The site on this Asp23/Gls24 family envelope stress response protein from Nocardia poses a mixed chemical problem. An exposed strand offers backbone hydrogen bonds, while the neighboring helices intersperse small and aliphatic side chains with charged ones, many of them arginines. A 73-residue minibinder had to cover nonpolar surface while accommodating the polar groups around it. All structures and binding effects described here were computed rather than measured, and may be mistaken.

Target sequence: MSAPAEAGGSAPVPSSSSILSADEFRGRTTVSERAVRRLAARAACEVDGVAASPEVSARVVGDTAVLRARVPIVYPMPVAAVTDACRDHLMRRTHELSGLVVPRVDIDVSELVNPVEAARSVR

Starting binder sequence: PHFEEYIEDGKKVWEYKTPKGNTIKIVKDGEDYEVRQYAKDGNLYLVITIEPYNAEKRIKRAVKMALYVSGLD

The two are predicted to dock like this:
Amino acid sequence: MSAPAEAGGSAPVPSSSSILSADEFRGRTTVSERAVRRLAARAACEVDGVAASPEVSARVVGDTAVLRARVPIVYPMPVAAVTDACRDHLMRRTHELSGLVVPRVDIDVSELVNPVEAARSVR
Amino acid sequence: PHFEEYIEDGKKVWEYKTPKGNTIKIVKDGEDYEVRQYAKDGNLYLVITIEPYNAEKRIKRAVKMALYVSGLD
Repeated sequence: MSAPAEAGGSAPVPSSSSILSADEFRGRTTVSERAVRRLAARAACEVDGVAASPEVSARVVGDTAVLRARVPIVYPMPVAAVTDACRDHLMRRTHELSGLVVPRVDIDVSELVNPVEAARSVR
Repeated sequence: PHFEEYIEDGKKVWEYKTPKGNTIKIVKDGEDYEVRQYAKDGNLYLVITIEPYNAEKRIKRAVKMALYVSGLD
């Protein structure tokens, strides 16, 4: 069974001699708001001090996404520092993976979570 | 990841089933490509549409995004 290779050649769109600017200029990708929300929610979880289940909403217009995140923060971590890190990470990570420009991320702290209580309840 | 290629409803499909049971499909739909992600229960919850002009890099990015959302980056 010699199935074609992995996603590396994933598309059957061979382009060994690309037209220089045309492929970048005319190639459009549409990323849904749902996809951006899921990506950003995962990215928020990567931030030290963000507890489980952050919620992110997104508004996508053209190549721009505006994010709003409701973020639970682990008590007693410094809230301002955690929210700053979360904002920066969401802007960077969302752009890296979606290609969208993220000029604004609004962070709401949804709750402060005691890590001892959180660990017990997750069992 | 290794995608399996097949035809479904007259469309070429490349499918990868993740270890967590999610399914990522790349579907050639008309002139466009769609990168779709299905949950374990079969519900479609992520779609990224990609125009055909030199789409390879953008398809790879979409797959990376789908894997990331699934915790498989």

In the starting model, the binder's fifth strand paired with the target, with backbone hydrogen bonds from binder T49 and E51 to target T30 and R28, respectively. The binder's helix lay against the target's helical surface. Each candidate was compared with the parent sequence, meaning the best design at that point.

## Candidate 1: K64->E

In terms of predicted binding, K64->E made the binder inferior to the parent sequence. The helical lysine had rested against target L97, and the variant could not be placed reliably on the target. Glutamate shortens the aliphatic stem and brings negative charge near target E96, either of which may have been unfavorable.

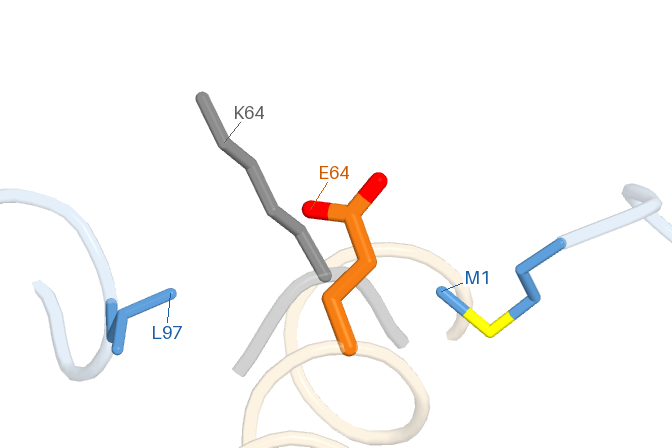
K64->E with target M1 and L97, showing the old side chain in gray, the new one in orange and target residues in blue. Only one of the repeated predictions is pictured each time, with dashes for its possible hydrogen bonds; only those that persist from model to model count as bonds in the text.

## Candidate 2: Y45->F

The Y45->F variant's modelled binding paralleled that of the parent sequence. Both rings lay against target R38 from the fifth strand, although the binder moved and its R61 gained contact with target G99. The tyrosine hydroxyl therefore appeared dispensable, and the parent was retained.

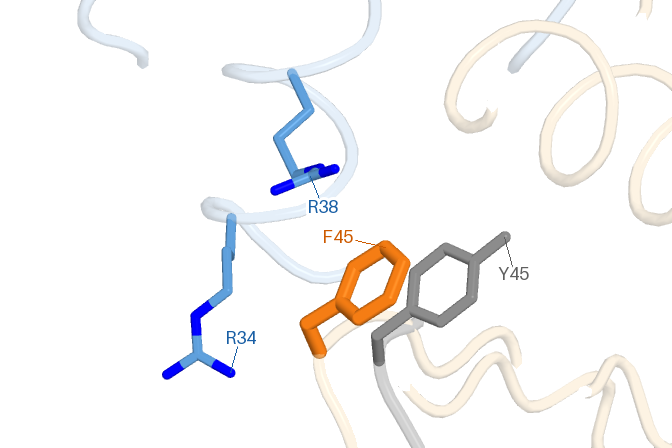
Y45->F with target R34 and R38.

## Candidate 3: E56->A

The binder carrying E56->A was predicted to underperform the parent sequence. This helical glutamate had no persistent contact with the target, yet its replacement left the binding arrangement uncertain. The contacts did not explain the result.

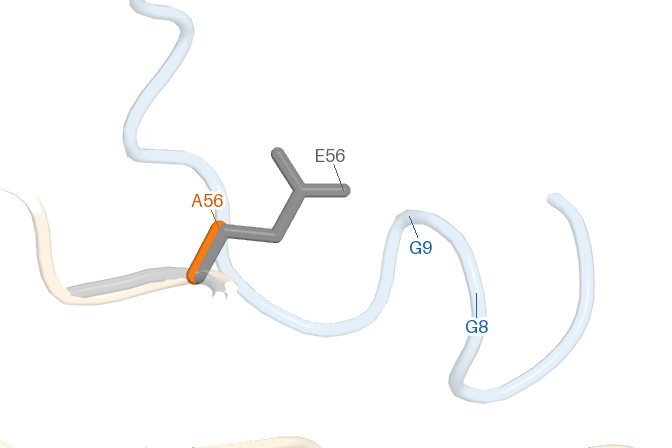
E56->A, laid onto the earlier design's pose, with target G8 and G9.

## Candidate 4: M65->Q

With M65->Q, the expected affinity went down. From the binder's helix, methionine had reached target V31, L39 and S98, whereas glutamine gave no dependable model of the complex. The two side chains are similar in length, suggesting that a polar amide was poorly suited to this largely nonpolar patch.

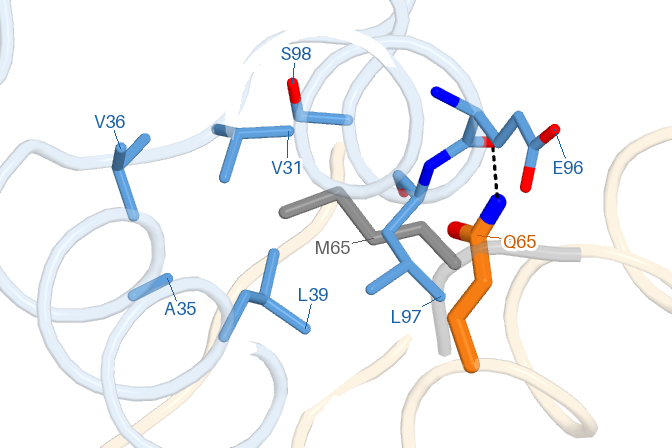
M65->Q with target V31, A35, V36, L39, E96, L97 and S98.

## Candidate 5: Y68->F

Against the parent sequence, Y68->F likely tied on predicted binding. The helical tyrosine had contacted target L39, R42, A43, E46, R93 and L97, and donated or accepted hydrogen bonds with E46 and the A43 backbone. In a shifted complex, phenylalanine lost those bonds and the R93 contact, but kept the remaining packing and a bond from its own backbone to R42. The ring seemed to matter more than the hydroxyl. Y68 was kept.

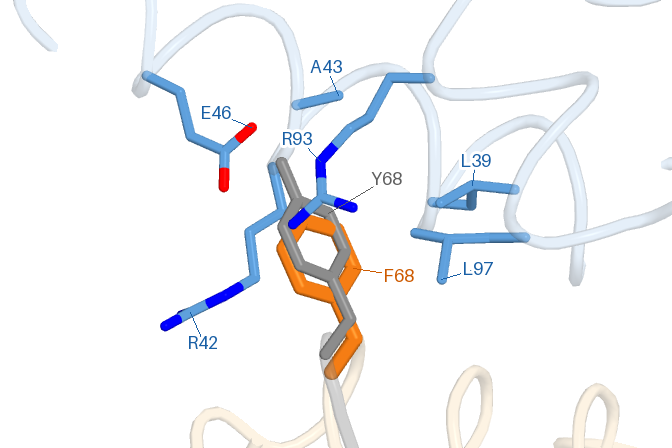
Y68->F with target L39, R42, A43, E46, R93 and L97.

## Candidate 6: Y53->F

Computed affinity for the target was maintained after Y53->F. The tyrosine, in the loop between the binder's fifth strand and helix, had leaned on target R26. The binder repositioned, and phenylalanine only grazed target D23 and G27. Neither the hydroxyl nor that particular arginine contact appeared essential, and the parent was unchanged.

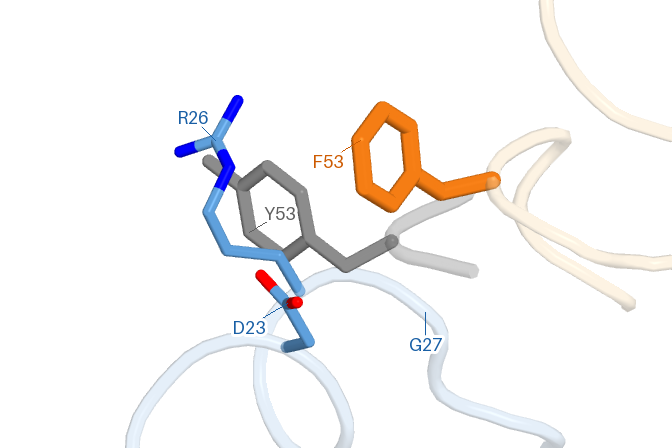
Y53->F with target D23, R26 and G27.

## Candidate 7: R61->P

As a modelled binder, the R61->P variant was inferior to the parent sequence. Arginine had extended from the helix to target L97 and S98, but no convincing complex emerged with proline. Proline lacks both that reach and the amide hydrogen needed within a helix, so lost packing could not be distinguished from backbone distortion.

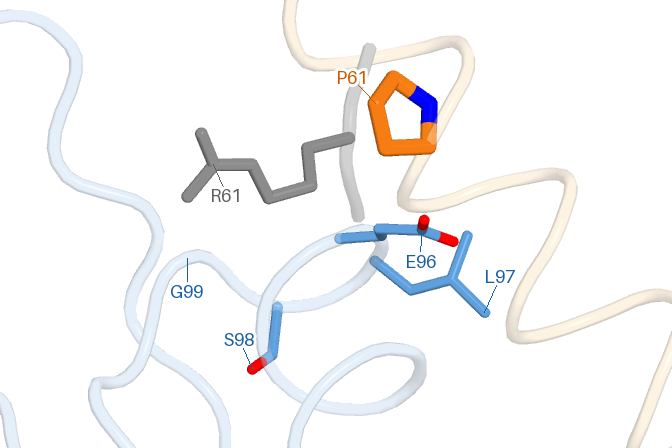
R61->P with target E96, L97, S98 and G99.

## Candidate 8: E56->P

The E56->P variant's predicted binding fell short of the parent's. As with alanine, replacing a glutamate that had no lasting target contact left the binder's placement unresolved. Both substitutions removed a carboxylate near the start of the helix, so an indirect effect on the binder was conceivable, but the contacts offered no explanation.

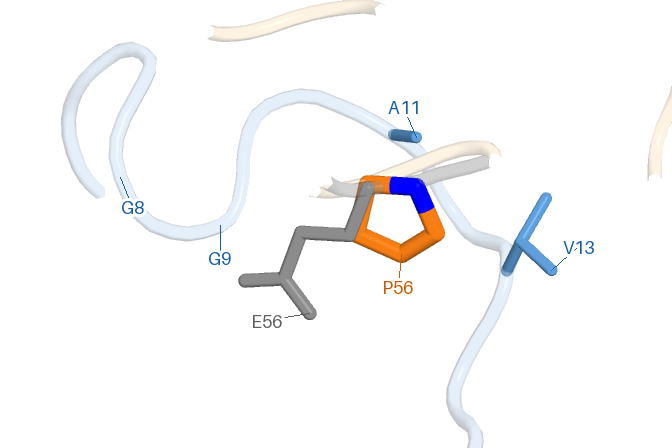
E56->P, laid onto the earlier design's pose, with target G8, G9, A11 and V13.

## Candidate 9: W14->Y

The binder bearing W14->Y matched the parent sequence in modelled binding. Tryptophan, on the binder's second strand, had only brushed target P12, and tyrosine made no consistent contact. As the complex adjusted, binder Y45 and Y53 gained hydrogen bonds to target R38 and D23, respectively, without evident net benefit. Position 14 appeared peripheral, and tryptophan was retained.

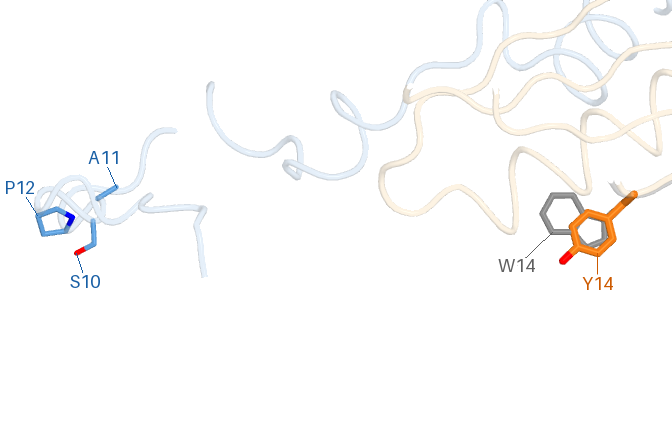
W14->Y with target S10, A11 and P12.

## Candidate 10: I50->P

For I50->P, the computed affinity dropped. Isoleucine had lain against target T29, between the two binder residues that bonded to the target's backbone. The proline variant had no well-defined bound position. Its constrained backbone and missing amide hydrogen probably disturbed the fifth strand and its pairing with the target.

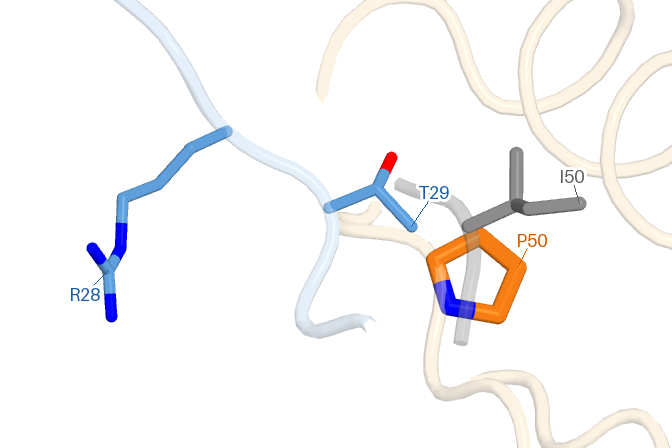
I50->P with target R28 and T29.

## Candidate 11: Y68->L

Relative to the parent sequence, Y68->L was predicted to lose on binding. Tyrosine had spanned target residues from L39 to L97 across two helices, whereas leucine yielded no trustworthy complex. Since phenylalanine had been tolerated, hydrophobicity alone seemed insufficient, and the size and flat face of an aromatic ring were probably needed.

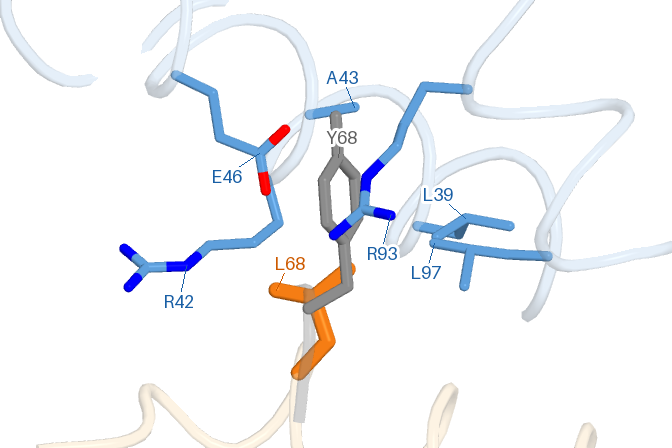
Y68->L with target L39, R42, A43, E46, R93 and L97.

## Candidate 12: M65->L

Predicted affinity improved with M65->L. The binder settled differently, and leucine kept methionine's contacts with target L39 and S98 while exchanging V31 for L97. Leucine is nonpolar, favors helices and is less flexible than methionine, so it may have fitted between the two target leucines at a lower conformational cost. This agreed with the poorer result for polar glutamine. The substitution was carried into the new parent sequence.

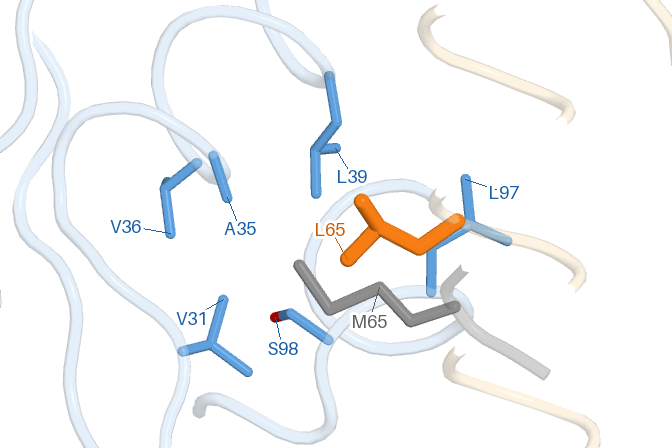
M65->L with target V31, A35, V36, L39, L97 and S98.

## Candidate 13: D73->N

In terms of expected binding, D73->N made the binder far inferior to the parent sequence. The C-terminal aspartate had formed a salt bridge with target R42. Asparagine held no stable contact, and the binder was displaced. Because the two side chains are nearly the same size, the loss of negative charge was the likeliest cause.

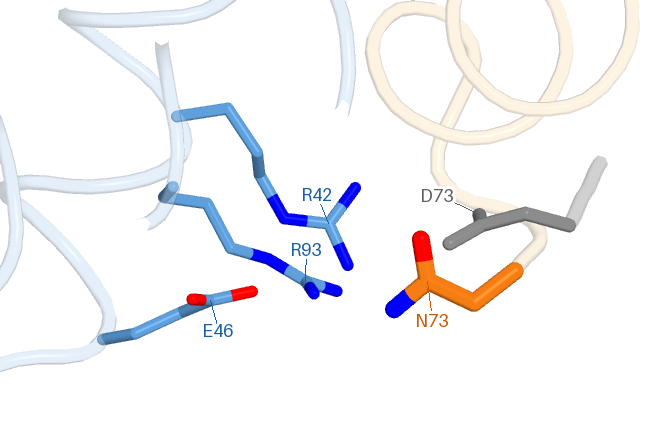
D73->N with target R42, E46 and R93.

## Candidate 14: Y53->D

The Y53->D variant's modelled binding greatly underperformed that of the parent sequence. Tyrosine had lain along target R26, but aspartate gave no credible bound arrangement, despite its charge being complementary to arginine. Together with the earlier tolerance of phenylalanine, this suggested that the loop needed an aromatic or bulky residue, possibly to support its own shape.

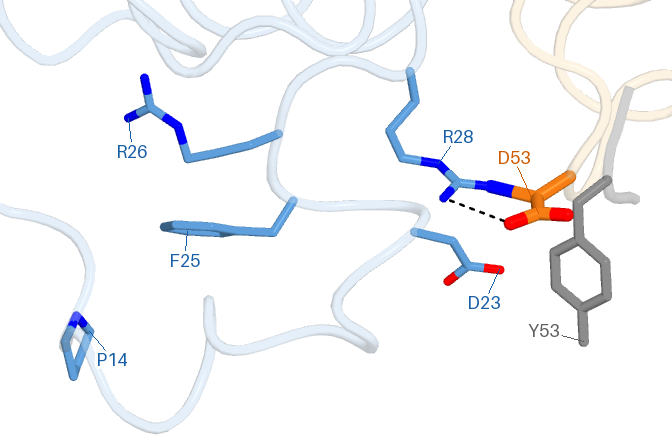
Y53->D with target P14, D23, F25, R26 and R28.

## Candidate 15: L46->Y

The binder carrying L46->Y was predicted to outperform the parent sequence by a large margin. Leucine, on the fifth strand, had contacted only target A35, whereas tyrosine also reached R34 and R38. Along the same strand, binder Y45 gained a bond from its backbone to target R34, and binder I48 and I50 gained contacts with target A35 and T29, respectively. The broader ring may have covered the alanine and flanking arginine stems while seating the whole strand more closely. This variant, with L65 and Y46, became the parent.

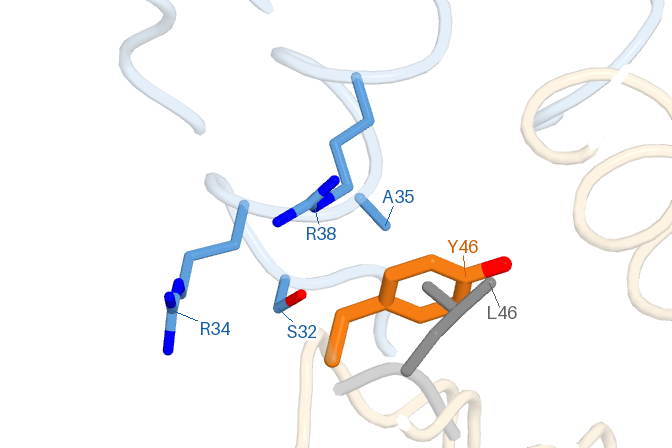
L46->Y with target S32, R34, A35 and R38.

## Candidate 16: A66->L

With A66->L, the expected affinity stayed level. Neither residue at this helical position engaged the target consistently. The binder moved, separating its Y45 and Y46 from target R38 and its I48 from target V31, so those individual contacts appeared expendable in this model. The added bulk brought no advantage, and alanine was kept.

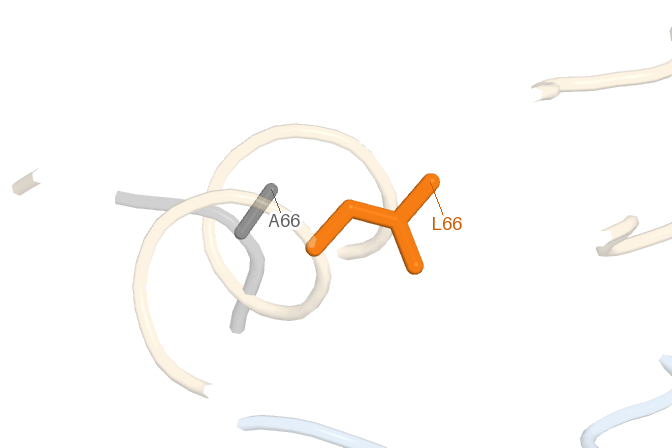
A66->L, with no target residue close enough to be drawn.

## Candidate 17: E56->P

Against the current parent sequence, E56->P lost heavily on predicted binding. Neither side chain maintained contact with the target, but the complex rearranged. Binder Y53 gained contact with target G27, while binder Y46 left target R34, binder I48 left target A35, and binder R58 lost its hydrogen bond to the target R28 backbone. A change at the start of the helix may thus have propagated to the interface, although why glutamate was preferred over both proline and alanine remained unclear.

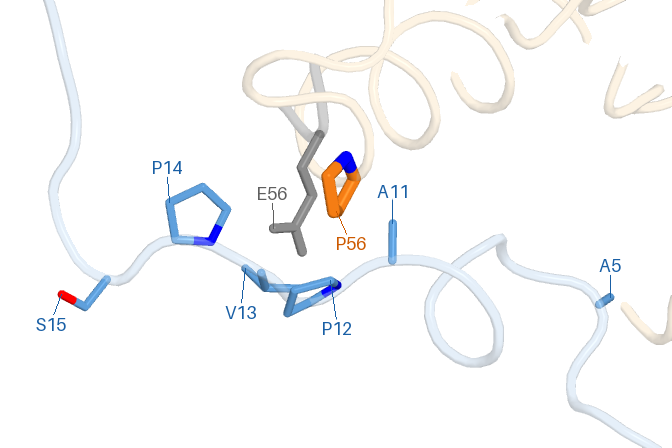
E56->P with target A5, A11, P12, V13, P14 and S15.

## Candidate 18: I59->M

Computed affinity worsened sharply after I59->M. The helical isoleucine had touched P4 near the target's N-terminus, and methionine found no regular partner. In the altered complex, binder R61 gained contact with target E96, but binder I50 lost target T29. These modest changes did not fully account for the large effect. The branched isoleucine may have helped hold the helix in position against the binder's strands.

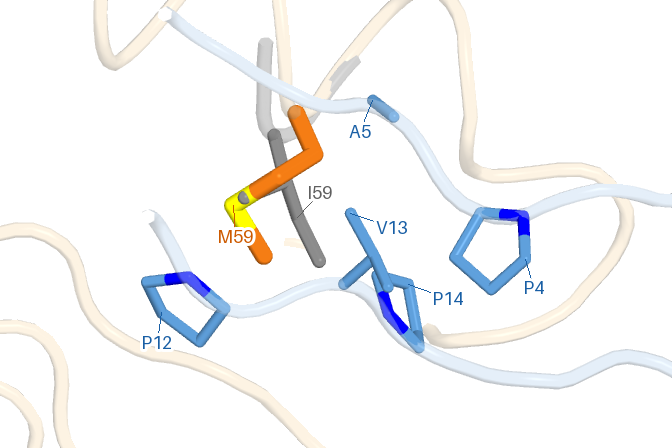
I59->M with target P4, A5, P12, V13 and P14.

## Candidate 19: Y45->E

In terms of predicted binding, Y45->E made the binder superior to the parent sequence. Tyrosine had rested against target R38, with its backbone bonded to target R34. Glutamate preserved that bond and formed salt bridges with both arginines, while the binder shifted and its Y46 lost contact with R38. Charge pairing apparently offered more here than an aromatic ring, consistent with the neutral effect of phenylalanine. The substitution was adopted.

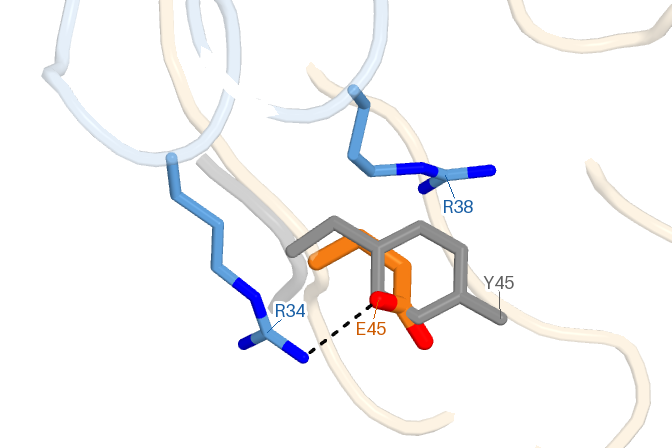
Y45->E with target R34 and R38.

## Final design and site preferences

The best design overall combined Y45->E/L46->Y/M65->L. It was predicted to bind far better than the starting binder, and its interface was modelled with confidence.

Final binder sequence: PHFEEYIEDGKKVWEYKTPKGNTIKIVKDGEDYEVRQYAKDGNLEYVITIEPYNAEKRIKRAVKLALYVSGLD

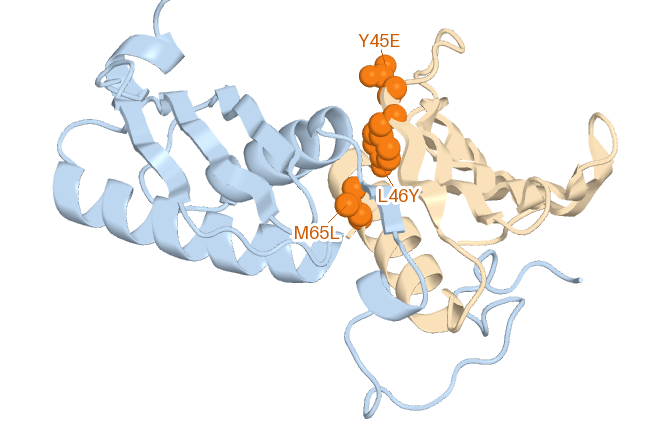
The whole final complex, with the target in pale blue, the binder in pale orange and side chains differing from the start as orange spheres.

The predictions favored an intact fifth strand, with binder T49 and E51 paired to the target backbone and binder I48 and I50 against target V31 and T29. Binder R58 added hydrogen bonds to this target segment, although it was never varied. At the start of the strand, the preference was for glutamate at binder position 45, between target R34 and R38, and tyrosine at 46, over target A35.

On the binder's helix, the models favored leucine at 65 against target L39, L97 and S98, and an aromatic ring at 68, with the hydroxyl optional. They also supported keeping binder R61 and K64 beside target L97, the lysine forming a salt bridge with target E96 in the final complex. Aspartate was preferred at 73, near target R42, although only a backbone hydrogen bond remained there in the final model.

The predictions argued against proline at binder positions 50, 56 and 61, a polar amide at 65, leucine at 68, and loss of the side-chain charge at 73. Acidic residues were not a general answer to this arginine-rich site, since they were disfavored at 53, where either aromatic tested served, and at 64. Binder E56 and I59 were also best left in place, despite making little direct contact with the target.